# Fitting a minibinder to a DUF1488 domain

How does a small protein hold on to a surface where oily side chains lie among charges? Covering the oily groups releases water, but covering a charge is costly unless a partner replaces the water it loses. That was the problem posed by a site on a DUF1488 domain-containing protein from Shewanellaceae.

The target sequence: MYSFGVVMNQSIIFIDDIEWAEQEQAVTLKAQLQGMLIPCKITLSKLNEIYQLSITTEKEALELAEHKRFDLENIFEELIEKEAMDEQGVVLFS

The starting minibinder, 92 residues long: MSIEEIFEKLAFLLKKKKGISPEEAKKIREKVKNDPEKAIEVYATLLLLIKKEAKKTDDDIEYNKELRKLVTEIKKEYIKAQQELAKIKAQQ

Modelled complex:
């Protein structure tokens, strides 16, 4: 019976679109939890760190994020569960 | 999306030789339809299975897009079941 931890994570729905945040040099996913929109950003630097890569462009970052979409969603779901949102309700993984 | 469609698509996407039989799918559908606690349990189990199996095949972008679409539909049904259960408990 997987009921308690599964219930929390299964209420978070990620919107299909991913975007680039030029100022933060980050890929942005958007999570929805009970009607609240939570932007989830991962910097290019962090992507290179966790996946052991040396990508340098927005296009590469967006393509990598699409390939690693489930892994990134799992990371952000864990961060949201730990309430790692800033004052504007944004999760930044940098 | 119906239980039958979910299991059929899941079997196809995860490259399983067998899903569940049509008879088993019908029984699950009937249990889920009128029992939100069972629905929550079924959908949560399916979502865990998909996340586990998707990690094994995450290098195919189009395949992962179809899995994410299925996950979203199942999560929508999961949330509906949670809301229905909350209504029932509030009336008790």
């Amino acid at each position: 019976m997987y009921s308690f931890g599964v219930v929390m994570n299964q209420s978070i729905i990620f919107i299909d679109d991913i975007e680039w945040a030029e100022q933060e040099q980050a890929v942005t996913l958007k999570a929805q939890l009970q009607g609240m929109l939570i932007p989830c950003k991962i910097t290019l630097s962090k992507l290179n760190e966790i996946y052991q890569l040396s990508i340098t462009t927005e296009k590469e970052a967006l393509e990598l994020a699409e390939h690693k979409r489930f892994d990134l969603e799992n990371i952000f779901e864990e961060l949201i569960e730990k309430e790692a949102m800033d004052e504007q309700g944004v999760v930044l993984f940098s | 999306m119906s239980i039958e469609e979910i299991f059929e698509k899941l079997a196809f996407l995860l490259k399983k030789k067998k899903g569940i039989s049509p008879e088993e799918a019908k029984k699950i559908r009937e249990k889920v339809k009128n029992d939100p606690e069972k629905a929550i349990e079924v959908y949560a189990t399916l979502l865990l299975l998909i996340k586990k199996e998707a990690k094994k095949t995450d290098d195919d972008i189009e395949y992962n897009k179809e899995l994410r679409k299925l996950v979203t539909e199942i999560k929508k049904e999961y949330i509906k079941a949670q809301q229905e259960l909350a209504k029932i408990k509030a009336q008790q």

Every structure and binding effect here was predicted by computation, and none was measured in an experiment.

On the target, a helical stretch carried Phe70 among acidic and basic neighbours, beside a loop bearing Gln10, Ile12 and Ile13. The binder faced both with its third and fourth helices. Each mutant carried one change to the binder and was compared with the best design up to that point, which I will call the reference.

## Around the rim and across the target's helix

The p.Lys55His mutant was built from the starting design, and was predicted to bind neither more strongly nor more weakly. Lys55, on binder helix 3, had only grazed the target's Asn74, and histidine found no lasting partner. Elsewhere, binder Arg68 gained a salt bridge to target Glu73, without evident benefit.

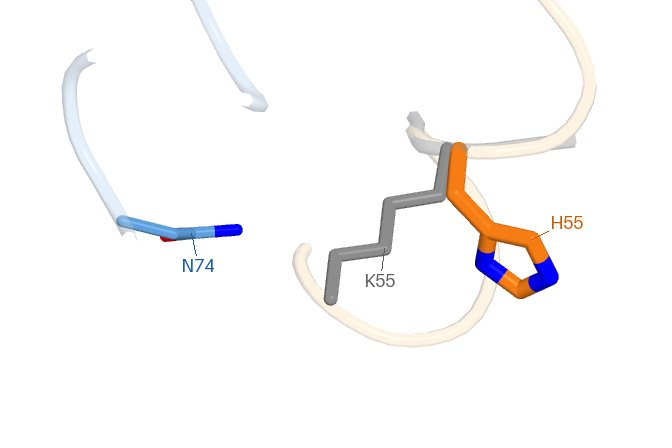
The p.Lys55His change beside target Asn74, with the old side chain in gray, the new one in orange and target residues in blue. These views use one predicted model apiece and draw its polar contacts as dashes; the discussion ignores those that don't recur across predictions.

On helix 4, p.Tyr78Phe left the binder's modelled hold about as it was. Tyrosine had rested against target Gln10 and hydrogen-bonded to the backbone of target Val7. Phenylalanine, lacking the hydroxyl, kept only the packing, which suggested that the hydrogen bond was worth little more than a bond to water.

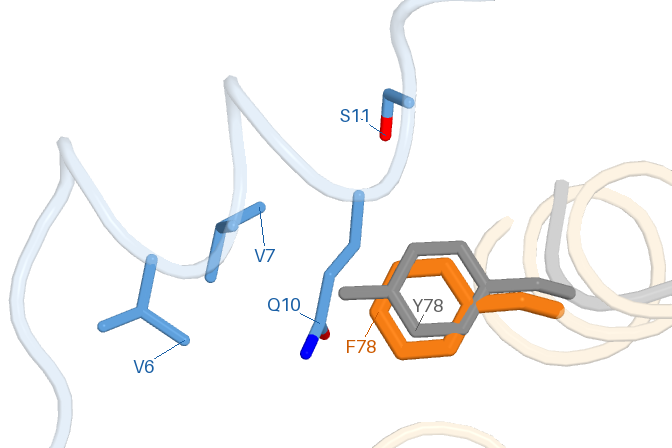
The p.Tyr78Phe change with target Val6, Val7, Gln10 and Ser11.

Introduced into the same helix, p.Ile61Arg was a neutral change for predicted binding. Isoleucine had leaned on the target's His67, and arginine did likewise. Arginine carries its charge at the end of a hydrocarbon stem, and that stem may have stood in for the isoleucine.

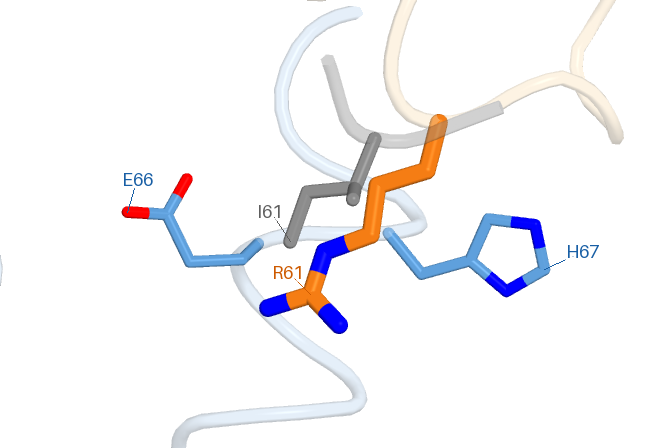
The p.Ile61Arg change near target Glu66 and His67.

Next came p.Arg68Tyr, and the computed hold was looser. From binder helix 4, Arg68 had formed salt bridges with target Asp16 and Glu66 and lain against target Phe70 and Arg69, despite the latter's like charge. The mutant could not be placed reliably on the target, so its contacts were unknown. Plausibly, a neutral ring could not replace a flexible cation between those acids.

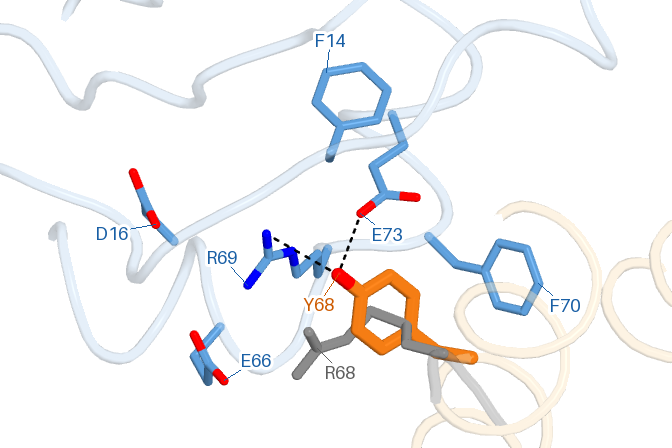
The p.Arg68Tyr change among target Phe14, Asp16, Glu66, Arg69, Phe70 and Glu73.

With p.Tyr78Glu in the binder, the complex was expected to be about as stable as before. Glutamate exchanged the tyrosine's contacts with target Val7 and Gln10 for a hydrogen bond to target Ser11. Meanwhile, binder Gln82 lost its own bond to that serine, and binder Leu47 came away from target Gln10. Apparently even the ring at position 78 was dispensable.

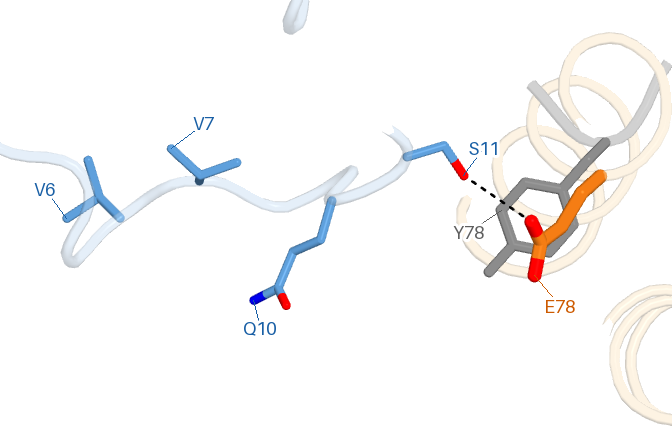
The p.Tyr78Glu change with target Val6, Val7, Gln10 and Ser11.

The p.Leu48Ala mutant came out as neither a stronger nor a weaker binder in the predictions. Leu48, on binder helix 3, had touched target Val6, whereas the short alanine made no persistent contact. That hydrophobic contact near the target's amino terminus therefore seemed to contribute little.

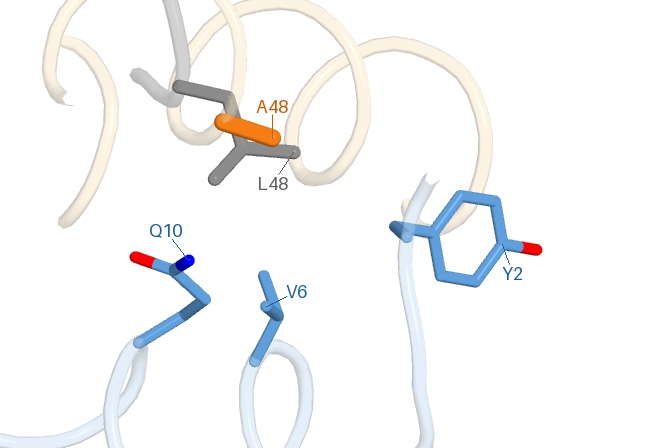
The p.Leu48Ala change near target Tyr2, Val6 and Gln10.

The change p.Asn64Ser left the predicted grip much like that of the reference. Asn64, on binder helix 4, had lain against target Phe70, and serine kept no steady contact. Other contacts shifted: binder Ile50 met that ring, the backbone of binder Ala44 hydrogen-bonded to target Gln10, and binder Lys51 lost its salt bridge to target Glu77. Gains and losses may have cancelled.

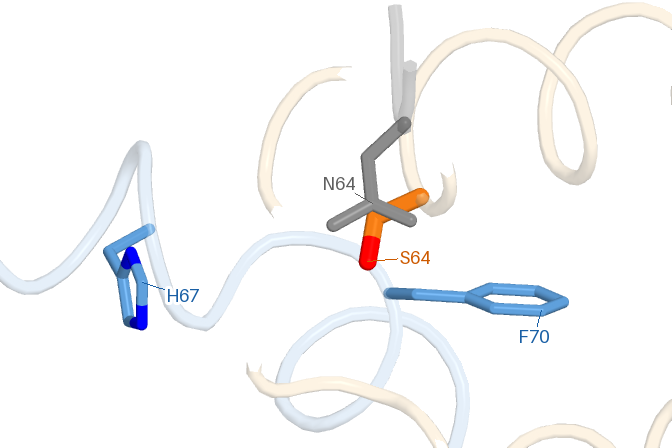
The p.Asn64Ser change beside target His67 and Phe70.

Placed in the loop between binder helices 3 and 4, p.Asp59Thr was neutral for computed binding. Aspartate had scarcely reached target His67, while threonine made a hydrogen bond to it through the backbone. Such a bond, competing with water, may bring little net gain.

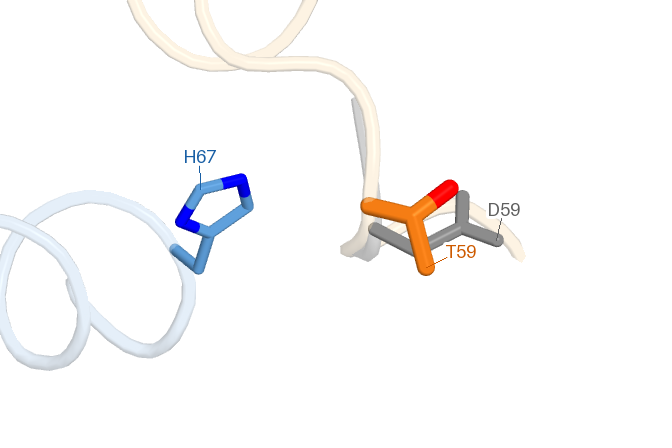
The p.Asp59Thr change beside target His67.

## The target's Phe70, Ile12 and their surroundings

The next change was p.Ala54Ile, and its predicted effect was a looser hold. Ala54, on binder helix 3, had set its methyl group against target Phe70. No dependable arrangement of the complex emerged with isoleucine. My reading is that a branched side chain needed more room than the target's ring allowed.

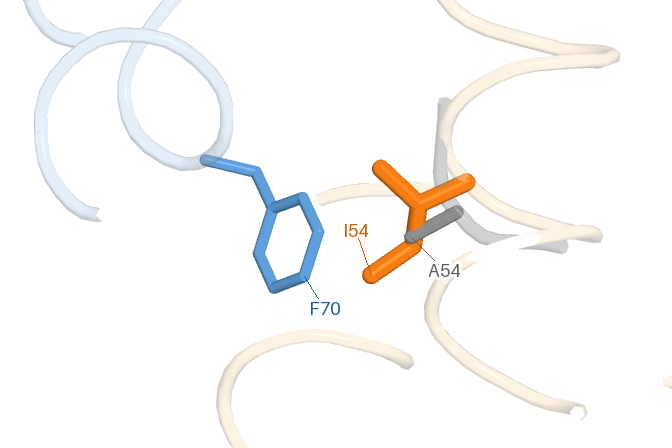
The p.Ala54Ile change beside target Phe70.

Once the binder acquired p.Lys75Phe, the modelled complex was far less stable. Lys75, on binder helix 4, had lain along target Ile12 and Ile13, hydrogen-bonded to the backbone of that Ile12, and paired with target Glu77. The mutant's placement was uncertain, but phenylalanine could supply neither the hydrogen bond nor the charge, a likely reason for the loss.

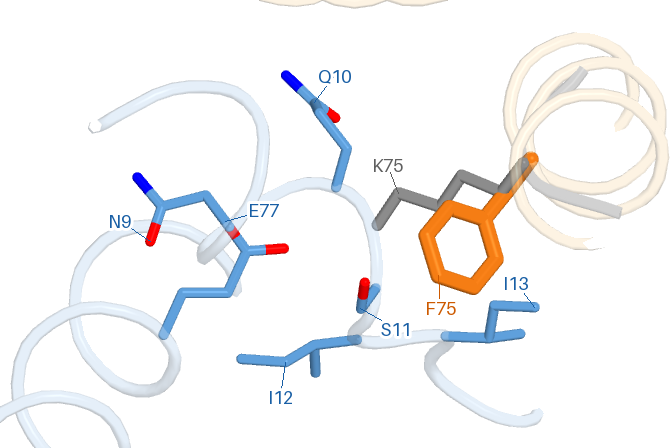
The p.Lys75Phe mutant laid onto the reference pose, with target Gln10, Ile12, Ile13 and Glu77 among the residues drawn.

The p.Lys65His mutant was predicted to be a far weaker binder than the reference. Lys65, also on binder helix 4, had merely brushed target Glu66, and the mutant gave no trustworthy bound structure. Losing positive charge near an acid might have mattered, but the contacts did not explain so large an effect.

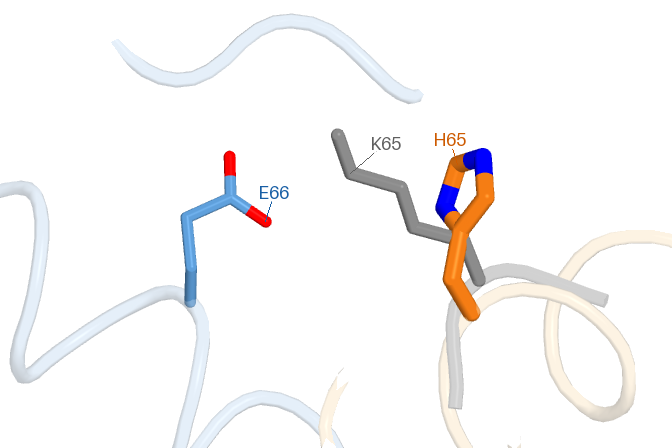
The p.Lys65His mutant laid onto the reference pose, beside target Glu66.

Further along that helix, p.Lys76Ile left the computed hold essentially unchanged. Lysine and isoleucine alike only skimmed target Ile13, so a more hydrophobic side chain apparently found nothing more to cover. The starting design was still the reference.

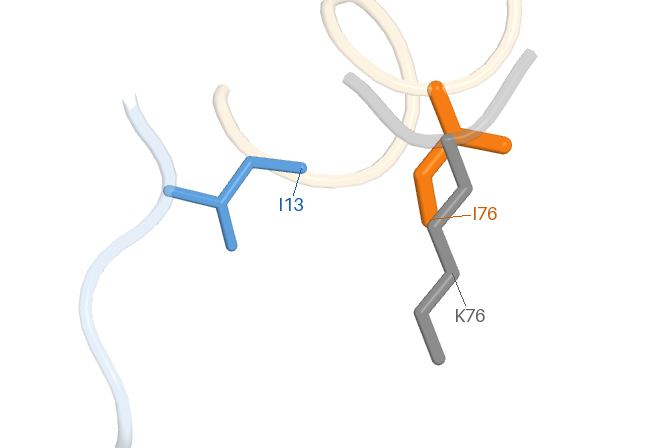
The p.Lys76Ile change near target Ile13.

## The binder's connecting loop and its flanking helices

Introduced into the binder's loop, p.Asp58Glu was a large improvement for predicted binding. Aspartate had hardly reached target His67 and Lys68, whereas glutamate formed a salt bridge with that lysine. The charge was the same, so the extra methylene probably supplied the necessary reach. Binder Val71 also settled against target Phe70, although it had done so in several neutral mutants too. This mutant became the reference, and Glu58 was carried forward.

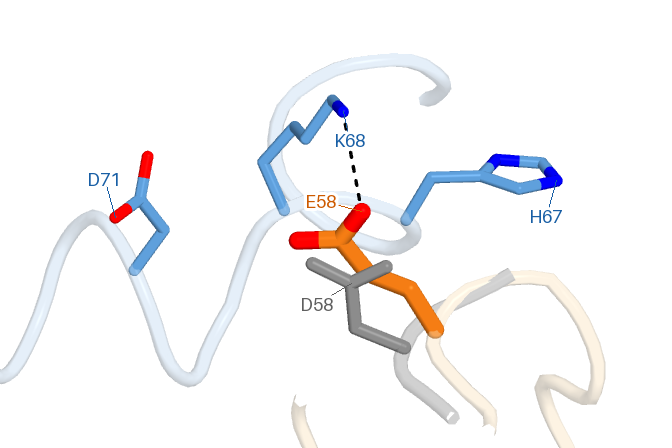
The p.Asp58Glu change with target His67, Lys68 and Asp71.

Then came p.Lys75Tyr, and the predicted hold was far looser. In the reference, binder Lys75 packed against target Gln10 and Ile13 while bonding to the target's Ile12 backbone and Glu77. The tyrosine mutant had no convincing placement. Both aromatic replacements had now fared badly, suggesting that a hydroxyl on a rigid ring was no substitute for a flexible, charged amine.

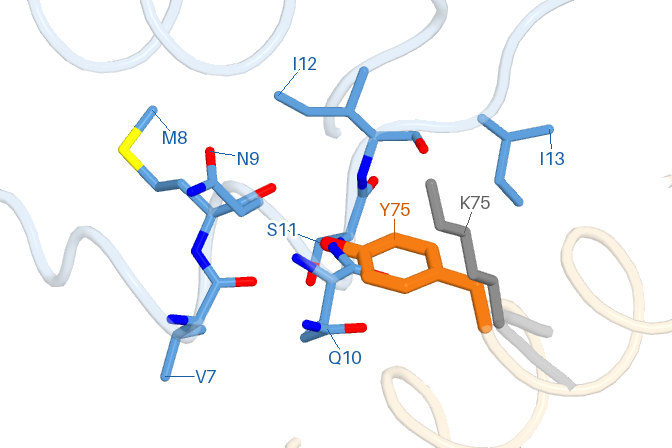
The p.Lys75Tyr mutant laid onto the reference pose, with target residues Val7 through Ile13.

With p.Ala54Leu added, the complex was expected to be much less stable. The change put a bulky side chain where the binder's alanine had met target Phe70, and the mutant's contacts could not be assigned with confidence. Leucine and isoleucine branch differently, yet both were unfavourable here, pointing to size as the likely difficulty.

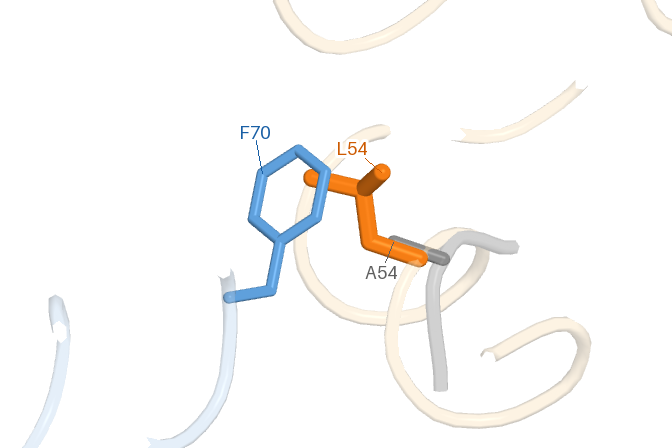
The p.Ala54Leu mutant laid onto the reference pose, beside target Phe70.

The p.Leu47Val mutant was built from the reference, and was the stronger binder in the predictions. On binder helix 3, valine rested against target Gln10 just as leucine had. Binder Lys51 gained contact with target Phe70, while binder Leu67 lost it. The smaller side chain may have let the helix seat differently, although the contacts offered no firm explanation. This mutant, carrying Val47 and Glu58, became the reference.

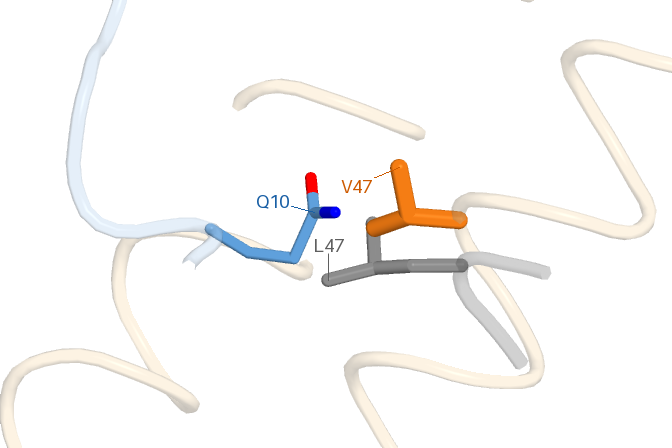
The p.Leu47Val change beside target Gln10.

On helix 4, p.Lys76Arg left the binder's modelled grip about where it was. Arginine, like lysine and the earlier isoleucine, made only glancing contact with target Ile13. The position seemed too peripheral for these differences in chemistry to matter.

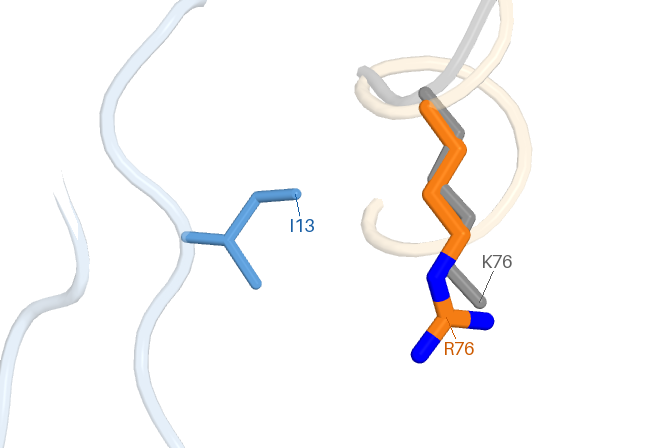
The p.Lys76Arg change near target Ile13.

Introduced into helix 3, p.Lys51Leu was a large setback for predicted binding. Binder Lys51 had lain against target Phe70, hydrogen-bonded to target Asn74 and formed a salt bridge with target Glu77. Leucine kept only the contact with the ring, and binder Glu58 also lost its packing against target Lys68. The missing polar contacts were the probable cause, though perhaps not the salt bridge alone, which had also vanished in the neutral p.Asn64Ser mutant.

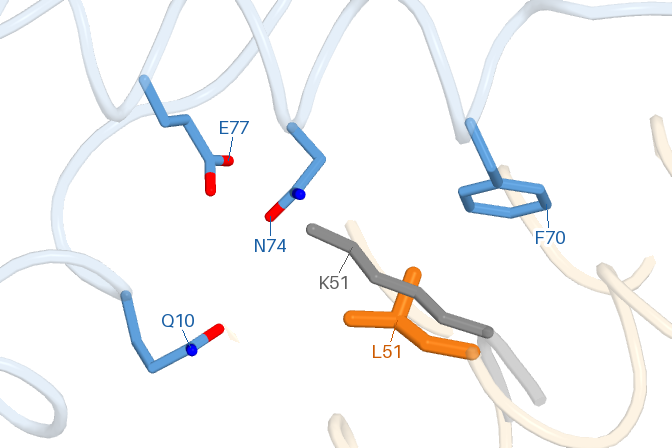
The p.Lys51Leu change among target Gln10, Phe70, Asn74 and Glu77.

## The interface as a whole

The best design overall carried p.Leu47Val and p.Asp58Glu. It was predicted to bind far better than the start, and its interface was modelled with confidence.

Its sequence: MSIEEIFEKLAFLLKKKKGISPEEAKKIREKVKNDPEKAIEVYATLVLLIKKEAKKTEDDIEYNKELRKLVTEIKKEYIKAQQELAKIKAQQ

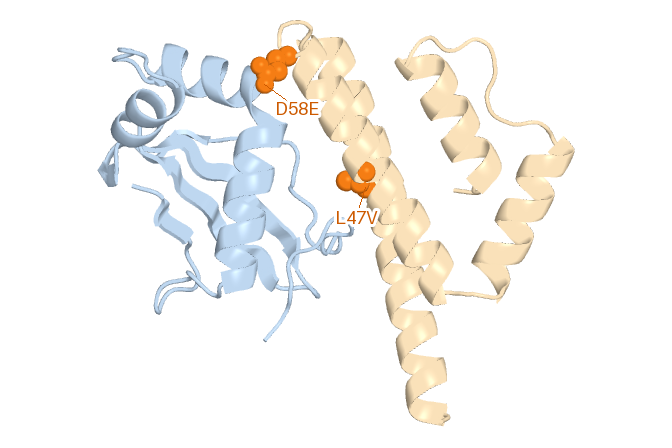
The whole final complex, with the target in pale blue, the binder in pale orange and the side chains changed by p.Leu47Val and p.Asp58Glu as orange spheres.

So what did this target want from a binder? Around the target's Phe70, the predictions favoured a small alanine at binder position 54, with binder Val71 and the long side chains of Lys51 and Arg68 also covering the ring. They favoured flexible cations that could both pack and pair: binder Lys51 with target Asn74 and Glu77, binder Arg68 with target Asp16, and binder Lys75 with the target's Ile12 backbone and Glu77. They also preferred an acid at binder position 58 long enough to reach target Lys68, and valine over leucine at binder position 47, against target Gln10.

Binder positions 48, 55, 59, 61, 64, 76 and 78 tolerated the replacements tried. The predictions argued against histidine in place of binder Lys65, for reasons that remained unclear, against extra bulk at position 54, and against trading the charged side chains at 51, 68 and 75 for neutral, largely hydrophobic ones.